The starting design was a nanobody modelled against a helical surface of a MarR family winged helix-turn-helix transcriptional regulator from Streptococcus, with all three CDR loops touching it. All structures and binding outcomes here were computed, not measured.

Target sequence: MTETAISILIKRASLAFDKQANEQLVRIGLTNSQYKILKFLYRQPSLSVTQRMIEQHFDMSNPTVTGILQNLEKNDFIYRQTNPKDARSKVIGLSQKTLDMTDELLALGAAIDQELTKNLSSSDKENLKHLLQQLLGDSPC

Starting nanobody, numbered sequentially along the chain: QVQLQESGGGLVQAGGSLRLSCAVSGILSIYYVAYWYRQAPGKQRELVAIILGRGSTNYADSAKGRFTISRDNTKNTVYLQMDNLKPEDTAVYYCNAYFFSDEYWGQGTQVTVSS

Backbone model:
């Protein structure tokens, strides 16, 4: 019998994560890309983020980010206003709808992680986390 | 880099009070869910209190009416005010936070309640 390589198992695990993430996000009307942008906005000071910062952070094209921001704004997840430092650009803020959903948005990661690891004991989860950190070069959490 | 640093533990007489602090660095926002857990010798770690990203609170039955979880936005610090302490509250108390799939733990602070 052929054993599956570790690299293929990692890829399959990543795809399973994406599937779980998409299933949870669809219920609240978000794509994974939209969620990542909202997460970035939560991490930054209020009204300090421009579209160019998003393009640079995620290494995304202007048209791609434009489309994502337009959909987020249309669905009232973000708002935009004139940048006081440059009238030709806008700064992006989290809408009240998004802030009202803060706890739901914060909980999504834990829910996805719990589902992905539901068949692992506590010690196996800790061992897996350790091994993945070693494989990735032990980045601080 | 995110770090959670607990402080405020120590030895206290039964009936006394302590306030534990959890200083959160590396997250610019207060929009994270924070927990206090405790673990007594020989027992499983148990939840004590929760403060949600929007500030709503919840408590374990053992803590209701005696413990208060709170947050100071200007210091990005989470507190556990513990009043009317009992010997049964003796444990290592841990701060824990979730921020968008990321989980962080503090090192723990010892609380000892003497009779």
């Amino acid at each position: 019998m052929t054993e599956t390589a570790i690299s293929i198992l990692i890829k399959r695990a990543s795809l399973a994560f994406d599937k779980q993430a998409n299933e949870q996000l669809v219920r609240i009307g978000l794509t994974n890309s939209q969620y990542k942008i909202l997460k970035f906005l939560y991490r930054q000071p209020s009204l300090s983020v421009t579209q160019r910062m998003i393009e640079q952070h995620f290494d995304m094209s202007n048209p791609t980010v434009t489309g994502i921001l337009q959909n987020l704004e249309k669905n009232d997840f973000i708002y935009r206003q004139t940048n006081p430092k440059d009238a030709r650009s806008k700064v992006i803020g989290l809408s009240q709808k998004t802030l009202d959903m803060t706890d739901e948005l914060l909980a999504l990661g834990a829910a996805i992680d719990q589902e992905l690891t539901k068949n692992l004991s506590s010690s196996d989860k800790e061992n897996l986390k350790h091994l993945l950190q070693q494989l990735l070069g032990d980045s601080p959490c | 880099q995110v770090q959670l640093q607990e402080s405020g533990g120590g030895l206290v007489q039964a009936g006394g009070s302590l306030r534990l602090s959890c200083a959160v660095s590396g997250i610019l926002s207060i929009y994270y869910v924070a927990y206090w857990y405790r673990q007594a010798p020989g027992k499983q770690r148990e939840l004590v209190a929760i403060i949600l990203g929007r500030g709503s609170t919840n408590y374990a039955d053992s803590a209701k009416g005696r413990f208060t979880i709170s947050r100071d936005n200007t210091k990005n610090t989470v507190y556990l005010q513990m009043d009317n302490l009992k010997p049964e509250d003796t444990a290592v108390y841990y701060c824990n936070a979730y921020f968008f799939s990321d989980e962080y733990w503090g090192q723990g602070t010892q609380v000892t309640v003497s009779s």

In CDR3, F100 lay among target Y35, K39, Y42, L105 and L106, F99 rested on target Y42, R43 and L106, and D102 formed a salt bridge with target R43. CDR1 made contact through L28, Y31 and V33, while CDR2 faced the target's acidic D100 and D103. Each design was made from, and compared with, the best one so far, called the reference.

For V33T/Y98I/S101V, the predicted effect was negative. Binder V33 had rested on target L106 and binder Y98 on target A110, while S101 only grazed the target. No reliable pose emerged, but a polar threonine beside leucine, or the loss of the tyrosine ring, may have weakened the packing.

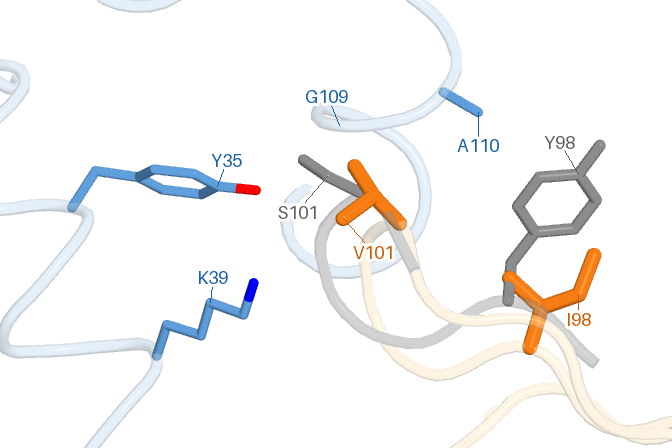
S101V and Y98I, with old side chains in gray, new ones in orange, and target Y35, K39, G109 and A110 in blue. Here and below, any dashes link polar atoms that lie close in one sampled model; the text follows the consensus of the predictions, so the two can differ.

Y31T/G53N/F100N was expected to hurt badly. It removed the binder's Y31 ring from target Y42, L99 and T102, and its F100 ring from a largely hydrophobic pocket. The design could not be placed with confidence; small polar side chains probably filled neither space.

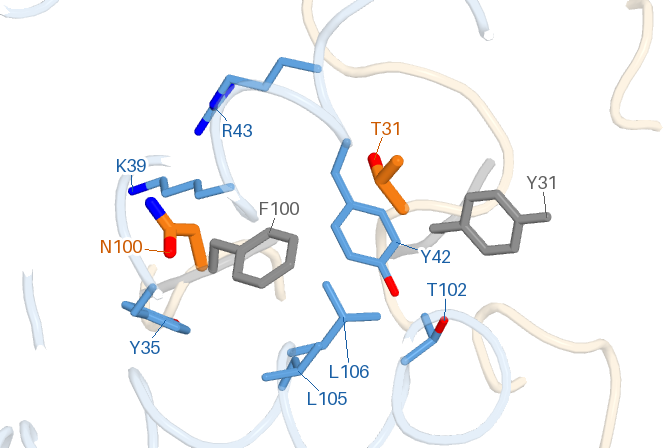
F100N and Y31T laid onto the reference pose, near target Y35, Y42, T102 and L106.

G53S/F100N/Y104R also had a strongly negative predicted effect. Binder Y104 had no stable contact to lose, whereas the G53 backbone had hydrogen-bonded to target D103. With the new pose uncertain, the likeliest cause was again an amide in place of the F100 ring, since burying polar groups without partners is costly.

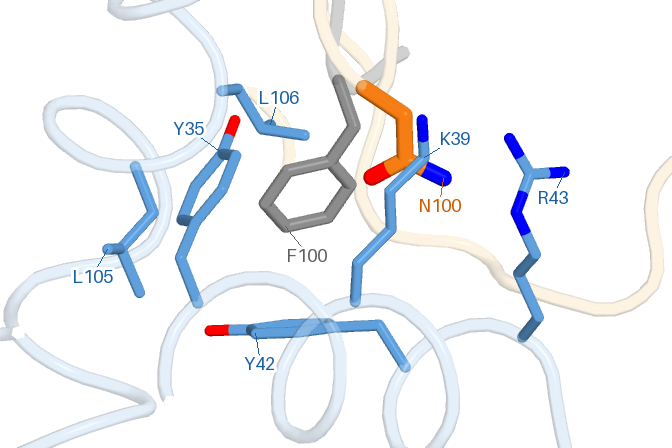
F100N overlaid on the reference pose, among target Y35, K39, Y42 and L105.

The prediction for V33T/F100W/Y104E was sharply negative, with no dependable pose. Tryptophan kept binder position 100 aromatic but may have been too bulky for the pocket. The design also made the side chain facing target L106 more polar and added a negative charge, so size was only one possible cause.

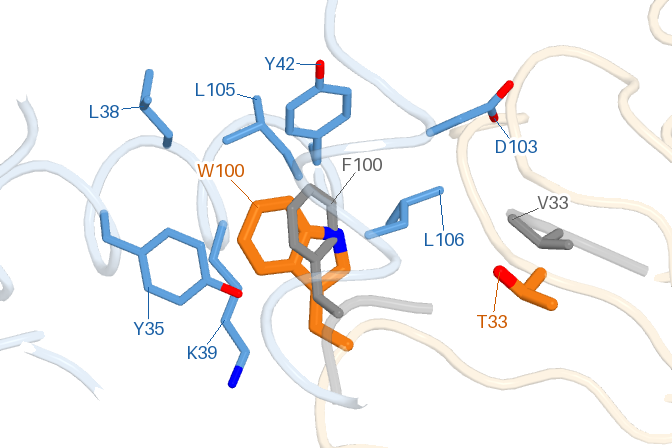
F100W and V33T beside target Y35, L38, Y42, D103 and L106.

L28I/L52F/F100A was expected to hurt a great deal. The binder's L28 and L52 had touched target P45 and D103, respectively, and both positions stayed hydrophobic. Alanine at 100 was the more drastic substitution and presumably left the pocket mostly empty, though the new contacts could not be established.

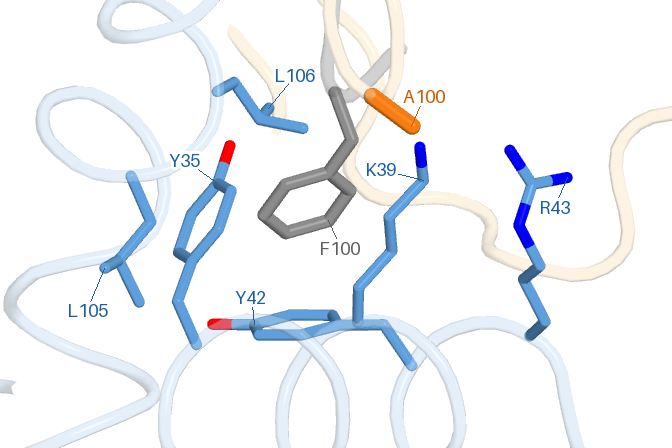
F100A set onto the reference pose, with target Y35, Y42, L105 and L106.

With F99E/F100Y/S101T, the predicted effect was heavily negative and the pose unresolved. Glutamate at binder position 99 could in principle pair with target R43, but it gave up the ring that had also covered target Y42 and L106. Tyrosine at 100 added a hydroxyl that the pocket may not have accommodated.

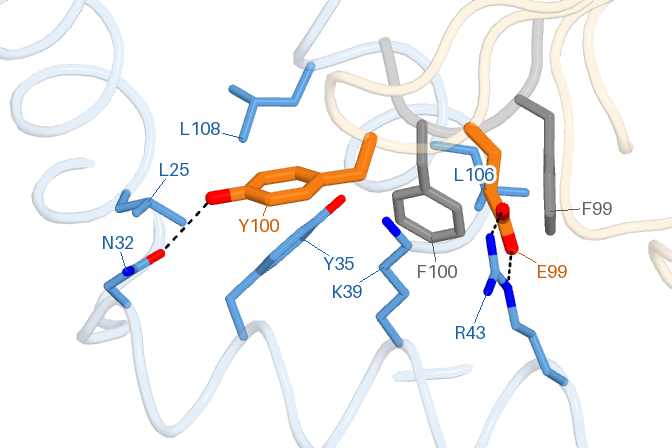
F100Y and F99E near target N32, Y35, K39, R43 and L106.

Y32L/V33Y/F100A was expected to hurt severely. Binder Y32 had only brushed target L106, while binder V33 sat against it. No trustworthy pose was found, but tyrosine at 33 could have crowded that leucine just as alanine stripped away the packing of F100.

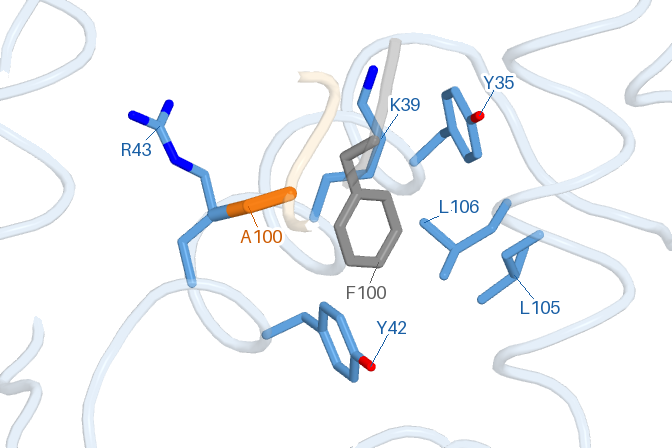
F100A with target Y35, K39, Y42, R43, L105 and L106.

A large negative effect was predicted for L52R/R54K/F100H. Binder R54 had formed a salt bridge with target D100, and binder L52 had leaned on target D103, so basic side chains were chemically plausible at both. Histidine, however, is smaller and more polar than phenylalanine and may have suited the pocket poorly. The pose was too uncertain to tell.

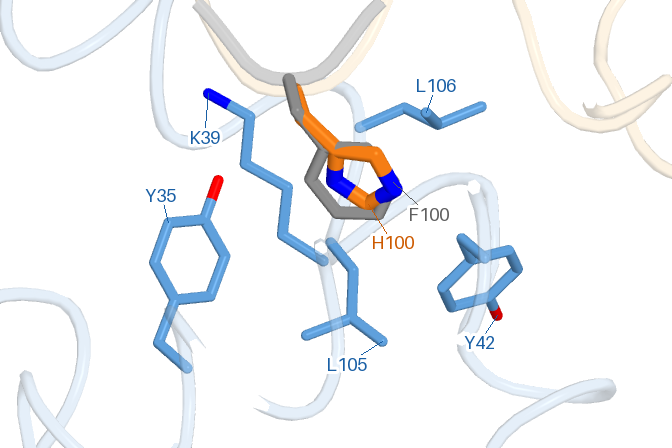
F100H superimposed on the reference pose, amid target Y35, K39, Y42, L105 and L106.

L28E/L52K/D102Y was expected to hurt greatly, and it yielded no credible pose even with F100 intact. Tyrosine could not keep the salt bridge from binder D102 to target R43, and glutamate put a charge where binder L28 had met target P45. Either could have mattered, and the role of K52 could not be separated from theirs.

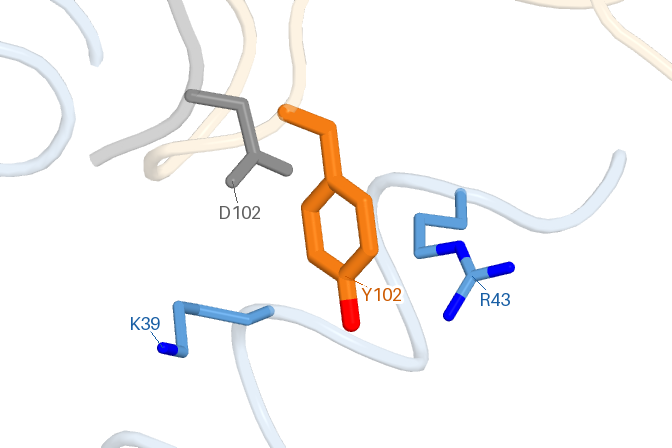
D102Y next to target K39 and R43.

For G53P/Y98V/S101A, the predicted effect was positive, and this design became the reference. Proline, which has no backbone NH, exchanged the hydrogen bond to target D103 for packing against target T102 and L106. Binder A101 settled against target D113, while V98 lost the tyrosine's contact with target A110 and F99 came off target L106. The new packing may have outweighed these losses, but no substitution was tested alone.

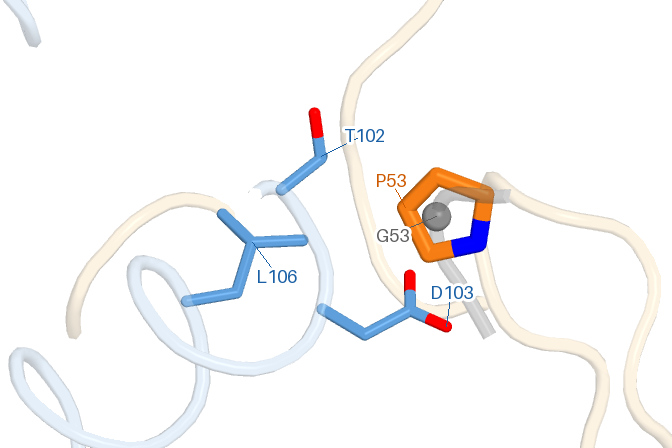
G53P beside target T102, D103 and L106.

Y31F/R54Q/F99W had a strongly negative predicted effect against the new reference. It removed the hydroxyl of binder Y31, enlarged the ring lying on target Y42 and R43, and took away the charge that had paired with target D100. The lost salt bridge was a plausible cause, although there was no reliable pose to support it.

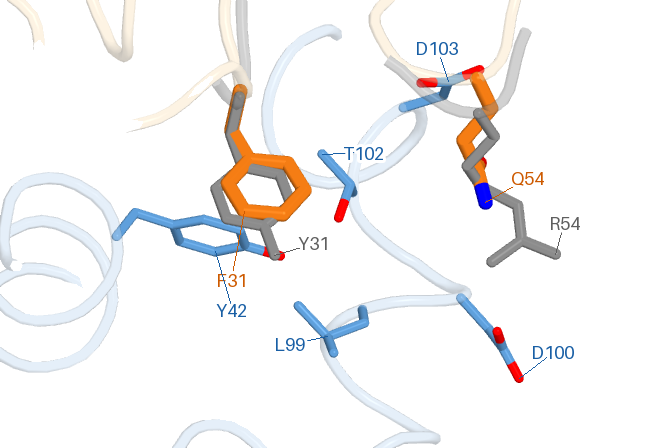
Y31F and R54Q with target Y42, L99, D100, T102 and D103.

L52I/F99I/F100T was expected to hurt substantially. The binder's adjacent phenylalanines had together covered target Y35, K39, Y42, R43, L105 and L106. Shorter, beta-branched side chains probably could not span that surface, and the design's placement remained unclear.

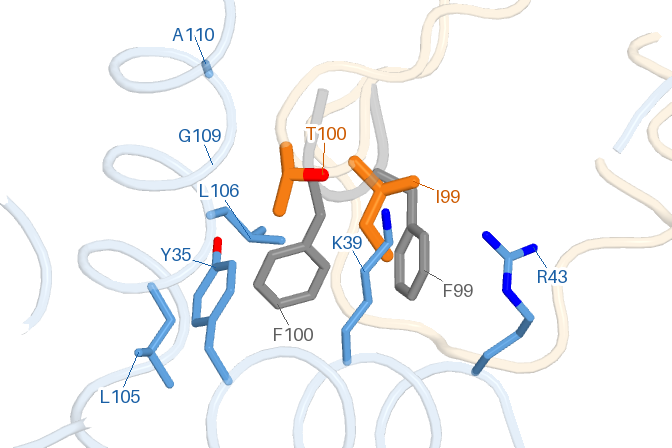
F100T and F99I laid onto the reference pose, near target Y35, K39, R43 and L106.

The predicted effect of I27V/L28Y/R54Y was steeply negative. Binder I27 had scarcely reached target R43, so shortening it seemed the mildest change. Tyrosines added bulk beside target P45 and removed the positive charge facing target D100 and D103. Without a settled pose, both remained possible explanations.

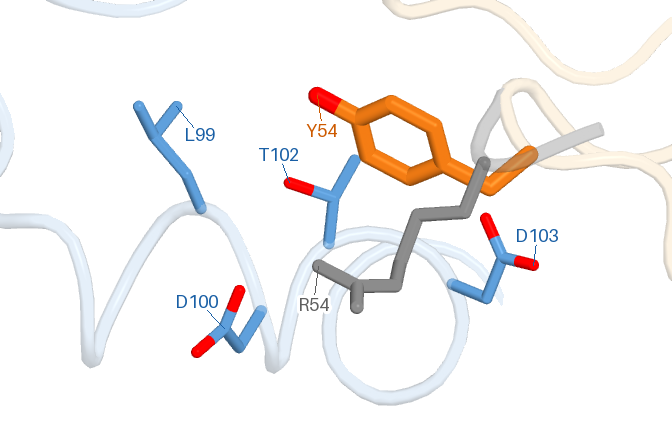
R54Y facing target L99, D100, T102 and D103.

I27V/P53I/F100L was likewise expected to hurt badly, and its contacts could not be assigned. Isoleucine replaced the rigid proline that had rested on target T102 and L106. Leucine kept binder position 100 hydrophobic but lacked a flat ring, hinting that the pocket needed shape as well as hydrophobicity.

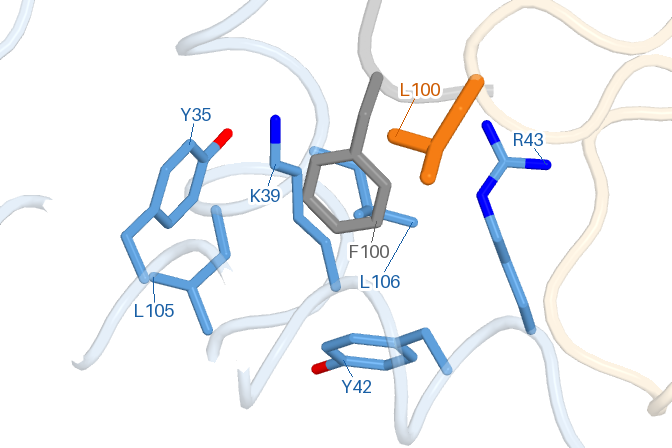
F100L among target Y35, K39, Y42, L105 and L106.

L52K/P53A/A101S was expected to help, and it was carried forward as the reference, still bearing V98. Binder A53 gave up the proline's packing but regained the backbone hydrogen bond to target D103. Binder K52 lay against that same aspartate, where its charge may have been favorable, although no salt bridge was modelled. The restored S101 only skimmed target K39, G109 and D113. Since L52K had also appeared in a much poorer design, that earlier result had evidently not ruled out lysine.

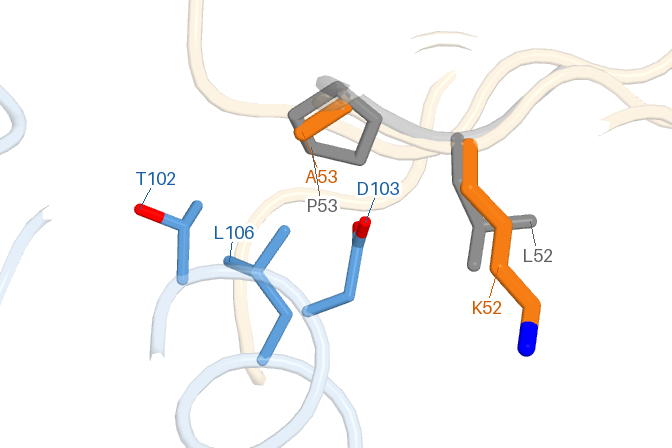
P53A and L52K near target T102, D103 and L106.

For A53P/V98Y/S101A, the prediction was strongly negative. Proline again traded the bond to target D103 for packing on target T102 and L106. Binder Y98 hydrogen-bonded to the backbone of target A110, but A101 found no lasting partner. Elsewhere, binder R54 lost contact with target T102, and binder F99 with target K39. P53 and A101 had both belonged to an earlier reference, so the trouble probably lay in Y98 or in combining them with K52.

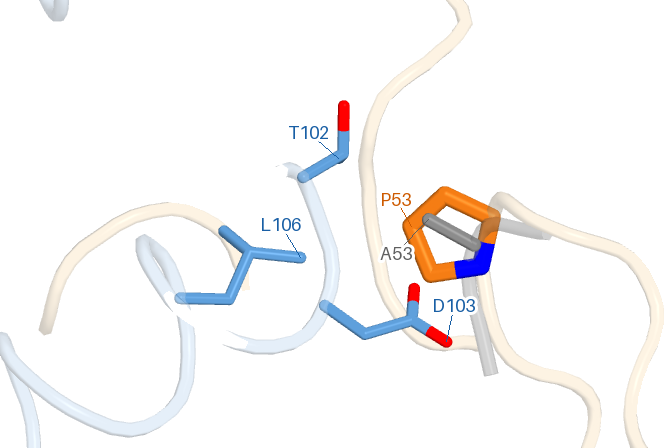
A53P alongside target T102, D103 and L106.

S29E/Y32L/S101T was expected to hurt considerably. Binder S29 had hydrogen-bonded to the backbone of target Y42 and touched target R43, and glutamate did neither. L32 remained marginal, while T101 met target G109. Target T102 gained contact with binder A53 but lost binder Y31 and R54, and the salt bridge from binder D102 to target R43 disappeared. These shifts suggested a disturbance reaching well beyond the substituted sites.

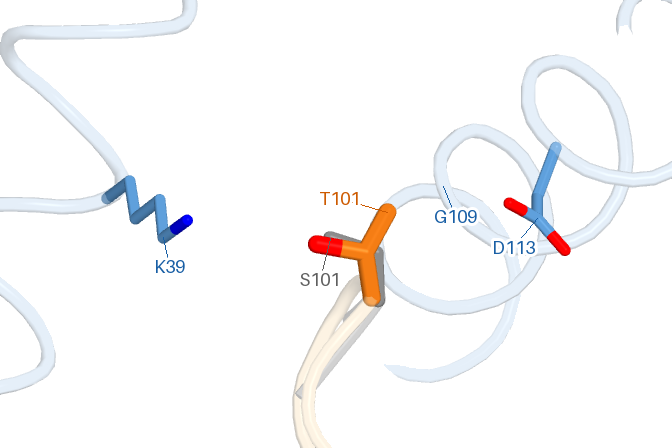
S101T near target K39, G109 and D113.

I27V/S29G/S101Y had a positive predicted effect and became the reference. Where serine had hardly reached the surface, binder Y101 lay against target F17, N32, Y35, G109 and I112 and hydrogen-bonded to N32. This largely hydrophobic patch with a polar partner suited a tyrosine and probably explained the gain, though the substitution was not isolated. Binder V27 still grazed target R43, and G29 gave up the serine's contacts. Binder Y31 and V33 picked up target L106 and binder V98 reached target A110, while Y31 left target L99 and R54 left target T102.

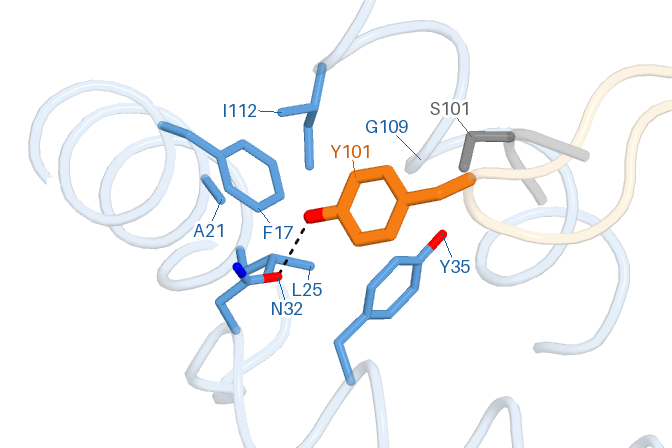
S101Y with target F17, A21, L25, N32, Y35, G109 and I112.

That design was the best overall, with a strongly positive predicted effect relative to the start and a confidently modelled interface. Its net substitutions were I27V/S29G/L52K/G53A/Y98V/S101Y.

Final sequence: QVQLQESGGGLVQAGGSLRLSCAVSGVLGIYYVAYWYRQAPGKQRELVAIIKARGSTNYADSAKGRFTISRDNTKNTVYLQMDNLKPEDTAVYYCNAVFFYDEYWGQGTQVTVSS

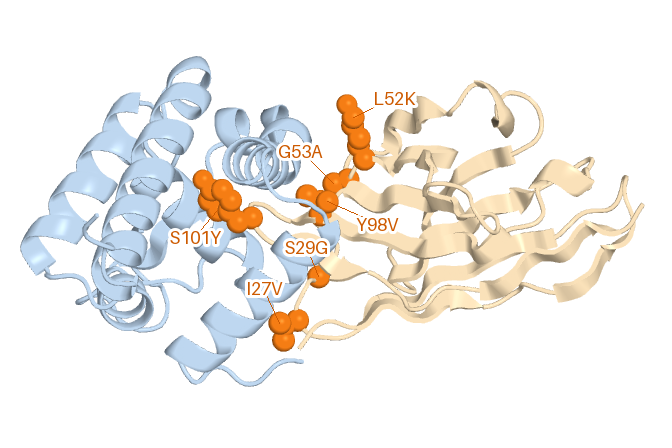
The final complex, with the target in pale blue, the binder in pale orange and side chains that differ from the start as orange spheres.

Against this target, the predictions favored an aromatic run in the binder's CDR3. F99 covered target K39, Y42, R43 and L106, F100 filled the pocket lined by target Y35, L38, K39, Y42, L105 and L106, and Y101 extended the interface toward target F17, N32 and I112. Every design that replaced F100 fared far worse, whether the new side chain was small, polar, aliphatic or another aromatic, although each carried other substitutions too. Binder Y31 and V33 added packing around target L106, and a compact valine sufficed at binder position 98.

Around that core, the predictions favored complementary charge: an acidic binder D102 against target K39 and R43, and basic K52 and R54 near target D100 and D103, even though the final CDR2 contacts were hydrogen bonds and packing rather than salt bridges. At binder position 53, the best design had a small residue whose backbone could bond to target D103, while proline appeared in both better and worse designs. The changes to avoid, as far as combined substitutions could show, were replacing F99 or F100, removing the charge of R54 or D102, and placing glutamate at binder position 28 or 29.